Designing a minibinder for a DUF1579 protein

The surface covered by the binder was a stretch of β-strands and loops on a DUF1579 domain-containing protein from Planctomycetia. It was rich in methionine, whose flexible, oily side chain can mold around a partner, and it offered exposed backbone for hydrogen bonding. Every structure and binding outcome here is a prediction, with no laboratory measurement behind it.

Target sequence: MTRFMAPAVLAVAVCGTVAAQPPALPGPELNVLKAMVGTWDTTMKMEGTESKGTCVYKMDVGGLWLASNFEGDLGGMKFSGRGYDSYDPSKKKYVGLWIDSMMPSVMVMEGSYDAAKKTMTMVGSAPGPDGKLEKMQAVSVMPDADTIDFKMYMGDAKQPAFTILYKRKK

Starting binder, 65 residues in three helices: MSYYEVLFALVKAAKKVNEALKNDEDISDEVLDEILEFAYKYRGMFSRVAEYLISLVEKYRKSRR

Each design made substitutions in the working design, the best binder so far, and was compared with it.

1. K12I+M45L was predicted to bind far worse. On the first helix, I12 stayed against target T49 but lost lysine's hydrogen bond to the backbone of target E47. In the loop before the third helix, L45 kept target M103 and traded G128 for P129. Binder R48 also lost its backbone bond to target S101. Either substitution could have been responsible.

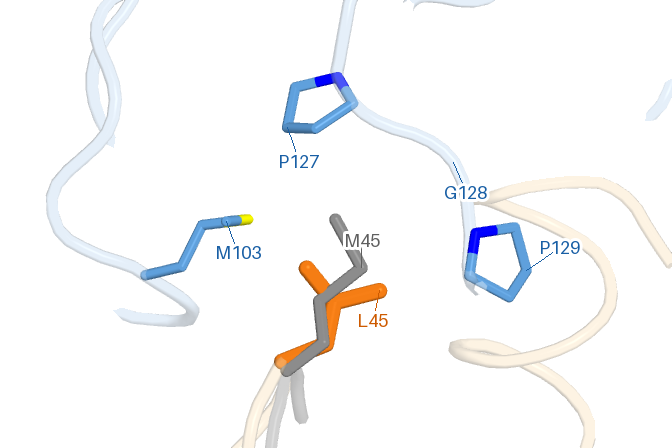
M45L near target M103, G128 and P129, with the old side chain gray, the new one orange and target residues blue. Dashes in these pictures mark polar contacts in a single prediction; some don't hold up in repeat predictions, and the text doesn't count them.

2. E5D+F8L, both on the first helix, also brought a large predicted loss. Binder E5 had only grazed target E47, while F8 had rested on target M44, M46 and F162. The new binder could not be placed reliably, so its contacts offered no explanation.

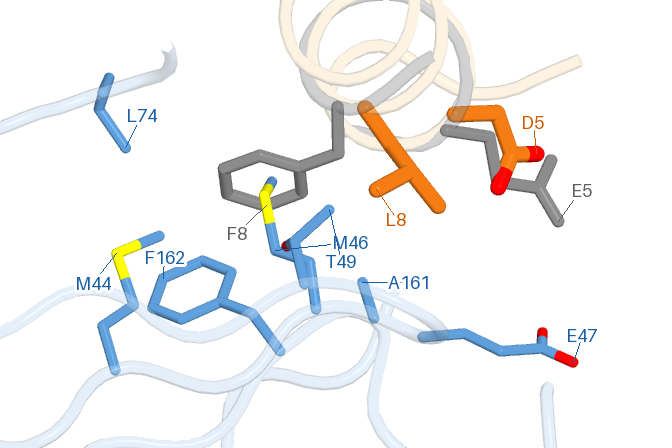
F8L and E5D, with target M44, M46, E47 and F162.

3. M45F+V49I gave a predicted gain and became the working design. F45 kept target M103 and G128 and added P129, while I49, on the third helix, reached target M102 as well as M77. Binder Y3 and Y4 also picked up target M136. Fuller hydrophobic contact plausibly outweighed the loss of a few interactions elsewhere.

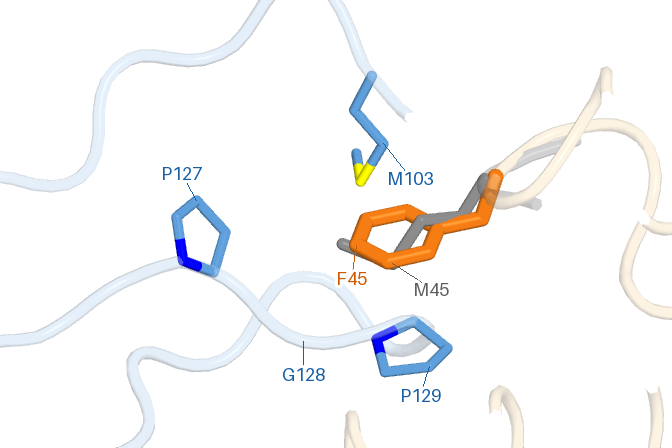
M45F beside target M103, G128 and P129.

4. F45W+Y52Q was predicted to bind far worse. It enlarged the loop's ring and removed the third-helix tyrosine, which had lain against target G76 and M77 and hydrogen-bonded to the G76 backbone. No dependable pose emerged, leaving crowding at 45 and lost contact at 52 as guesses.

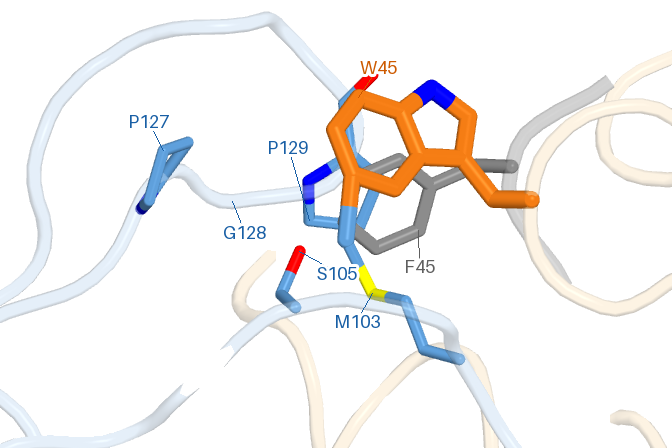
F45W with target M103, P127, G128 and P129.

5. With F8L+F45E, the result was a predicted loss. L8 kept target M46 and met E47 but gave up M44 and F162. E45 merely brushed target M103, as might be expected of a charged group on a nonpolar patch. Binder Y3 also lost its backbone bond to target E134.

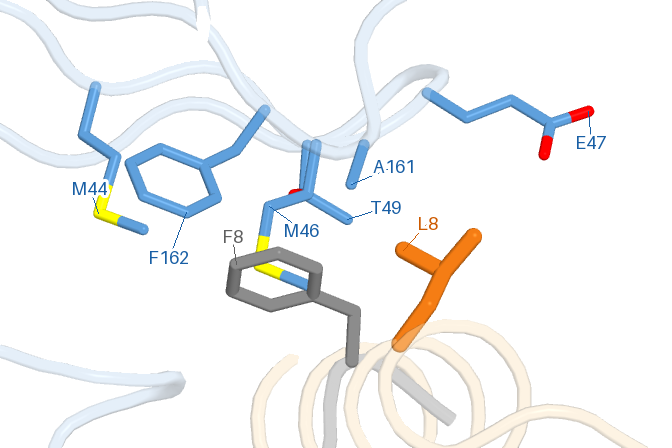
F8L near target M44, M46, E47 and F162.

6. Y3E+F8W produced a large predicted loss. At the start of the first helix, Y3 had leaned on target M103 and M136 and bonded through its backbone to E134; E3 made only glancing contacts. W8 retained phenylalanine's partners and added target L74, so the glutamate looked the likelier cause, though it was not tested alone.

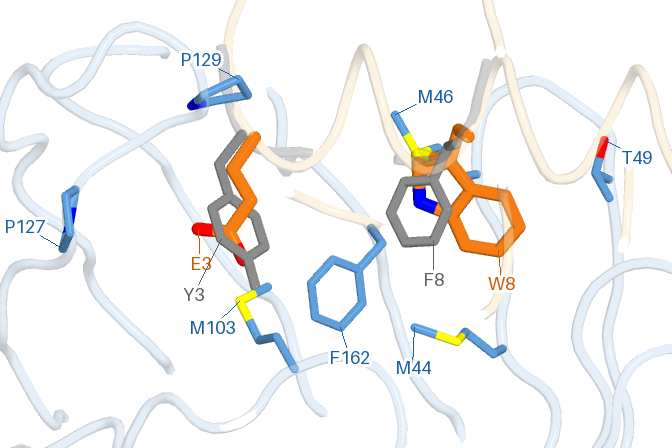
F8W and Y3E, with target M44, M46, F162, M103 and P129.

7. K15H+F45V was predicted to bind worse. On the first helix, H15 still touched target T49 but lacked lysine's bond to the E50 backbone. V45 held only P129 of the target patch that the ring had covered. Both shorter side chains seemed to lack reach.

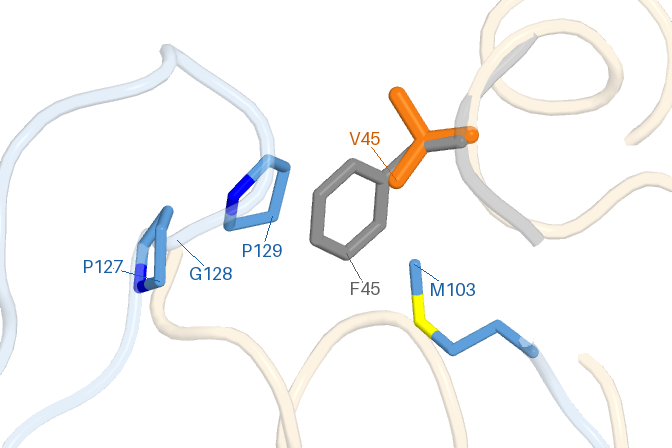
F45V beside target M103, P127, G128 and P129.

8. L7F+A14V left predicted binding about the same and was not kept. On the first helix, F7 settled against target L74 and M102, where leucine had only skimmed M102. V14 loosened alanine's contact with target G75, and binder K15 and Y52 lost hydrogen bonds. These effects may have canceled out.

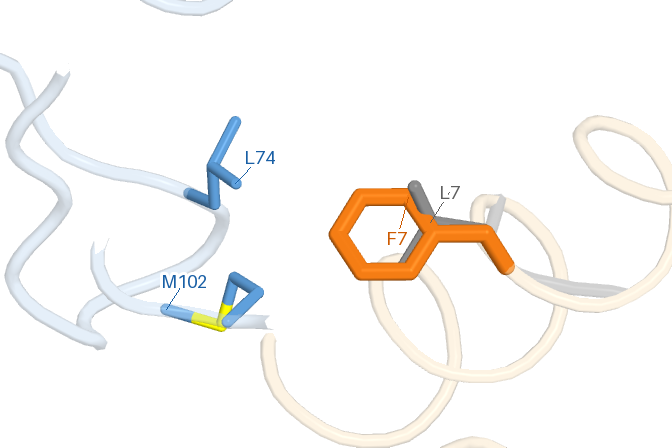
L7F with target L74 and M102.

9. A predicted loss followed L7Q+R48Q. Q7 made steadier contact with target M102 than leucine had, but placed a polar amide beside an oily residue. On the third helix, Q48 stayed against target M77 without arginine's bond to the S101 backbone. Either could have contributed.

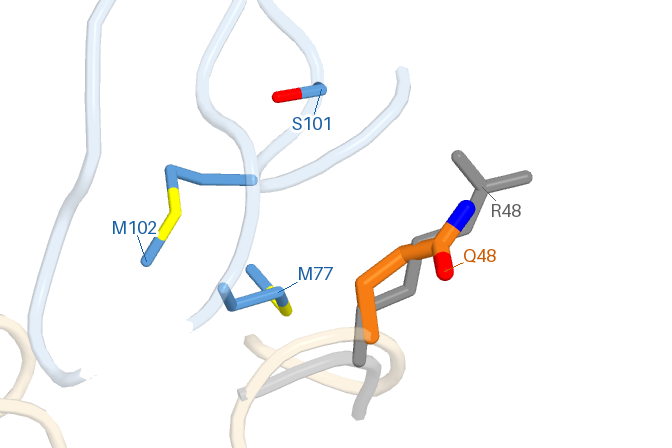
R48Q near target M77, S101 and M102.

10. S2N+Y3R was predicted to bind better and became the working design. N2, just before the first helix, reached target M154, whereas serine had made only faint contacts. R3 exchanged target M103 and M136 for A126 and M154, kept the backbone bond to E134 and added a bond to the P127 backbone. Arginine's long stalk and hydrogen-donating tip probably suited this mix of nonpolar surface and exposed carbonyl.

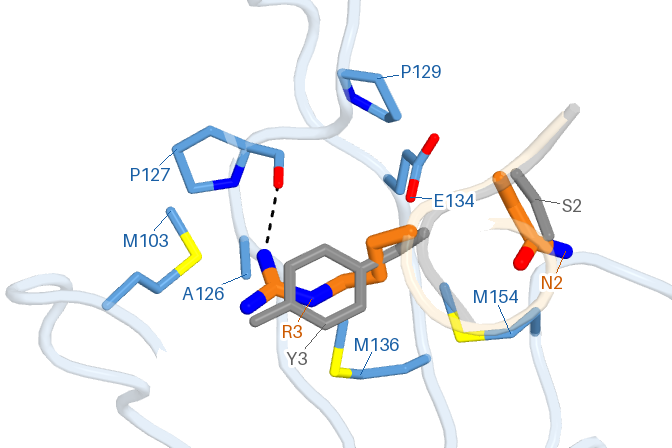
Y3R and S2N, with target A126, P127, E134, M136 and M154.

11. V6I+A14S+I35M+F46W delivered a predicted gain, and all four were carried forward. Their partners were unchanged: I6 met target P129, S14 met G75, and W46, in the loop, met M102 and M103. Position 35, on the second helix, had no lasting target contact before or after. Binder R48 gained a bond to the target S101 backbone, while Y52 lost one to G75. Larger side chains at 6 and 46 may have fitted more snugly, but the contacts did not single out a cause.

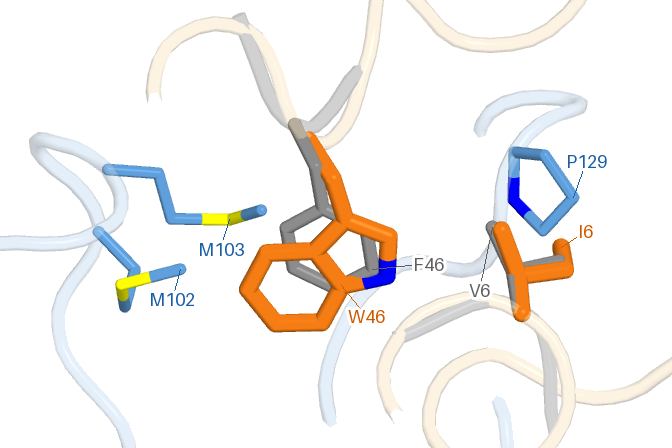
F46W and V6I beside target M102, M103 and P129.

12. V11L+F45R was predicted to bind far worse. L11, on the first helix, touched target L74 just as valine had. R45 bonded to the target G128 backbone and kept P129 but let go of M103 and P127. A hydrogen bond was apparently a poor exchange for the ring, although leucine may have contributed.

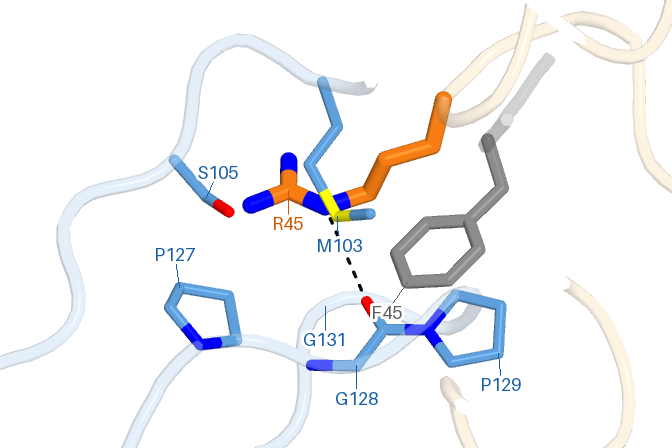
F45R with target M103, P127, G128 and P129.

13. For N2E+Y4P, the predicted loss was large. Y4, on the first helix, had spanned target M136, M154, A161 and F162, and N2 had touched M154. Neither replacement held the target steadily, and binder R3 lost its bonds to target P127 and E134. Proline lacks a backbone NH and may have distorted the helix's start, besides removing the ring.

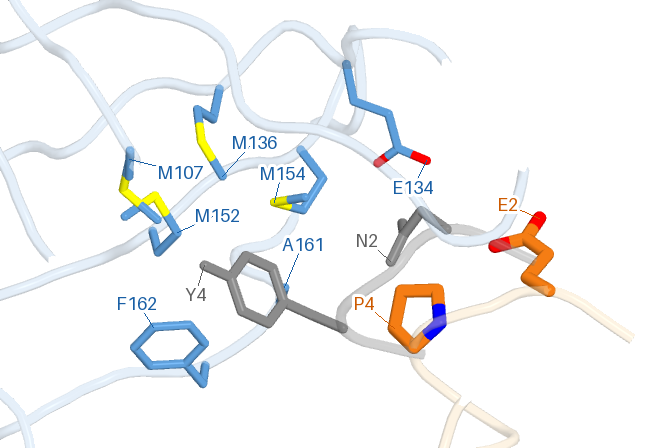
Y4P and N2E near target E134, M136, M154 and F162.

14. Y4N+F45P likewise was predicted to bind far worse. N4 kept most of tyrosine's partners but lost target M136. P45 withdrew from target P127 through P129 and scarcely reached M103. Removing both rings probably left too much hydrophobic surface uncovered.

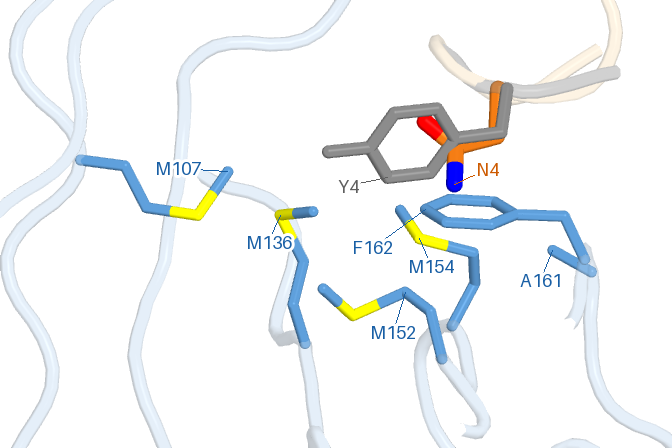
Y4N with target M136, M154, A161 and F162.

15. F8K+K12N made no clear difference to predicted binding, so the working design stayed. K8 gave up target M44 and F162, kept M46 and formed a salt bridge with E47. N12 hydrogen-bonded to target T49 and the E47 backbone, where lysine had simply rested on T49. These polar interactions appeared to compensate for the missing ring.

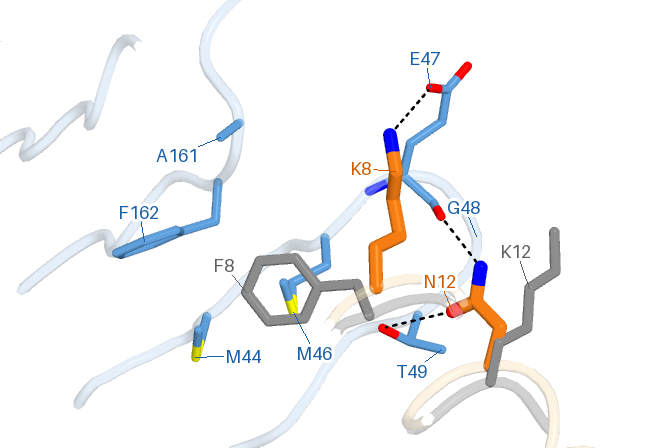
F8K and K12N beside target M44, M46, E47, T49 and F162.

16. N2D+R3Y came out as a predicted loss. D2 still touched target M154. Y3 kept target A126 and the E134 backbone bond and traded M154 for M136, but made no bond to P127. That supported a role for arginine, though aspartate's new charge could also have mattered.

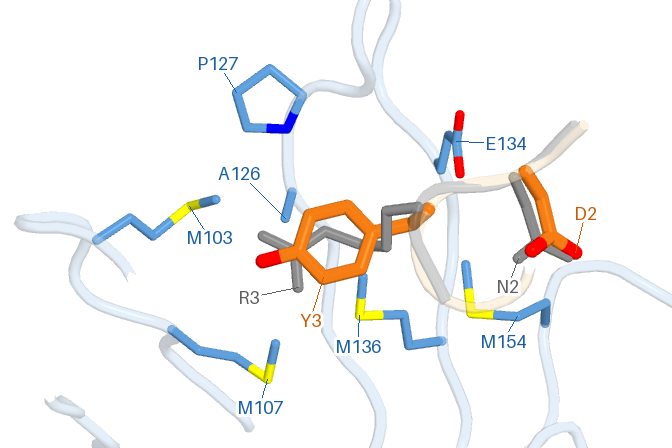
R3Y and N2D, with target A126, P127, E134, M136 and M154.

The best binder overall was design 11, which combined S2N+Y3R+V6I+A14S+I35M+M45F+F46W+V49I. It was predicted to bind far better than the start, with a confidently modeled interface.

Final binder: MNRYEILFALVKASKKVNEALKNDEDISDEVLDEMLEFAYKYRGFWSRIAEYLISLVEKYRKSRR

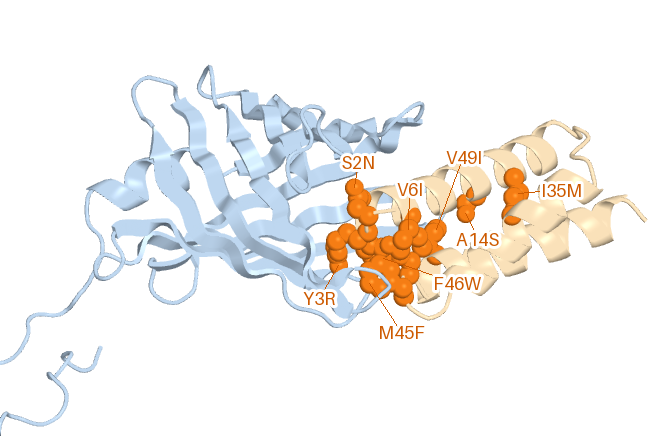
The final complex, with the target pale blue, the binder pale orange and side chains that differ from the start as orange spheres.

For this target, the predictions favored broad hydrophobic cover edged with hydrogen bonds to its backbone. The cover came from binder F45 on target M103 and P127 through P129, binder W46 and I49 around target M102, and binder Y4 over target M136, M154 and F162. Around the edge, they favored binder R3 reaching target P127, with N2 beside it, and keeping binder K15, R48 and Y52 near target E50, S101 and G76. Binder position 8 was more adaptable, taking phenylalanine or, alongside N12, a lysine paired with target E47.

Substitutions always came in groups, so individual preferences remained inferences. With that caveat, the predictions argued against acidic residues at binder positions 2 and 3, proline or asparagine at 4, and replacing F45 with anything small, charged or as bulky as tryptophan.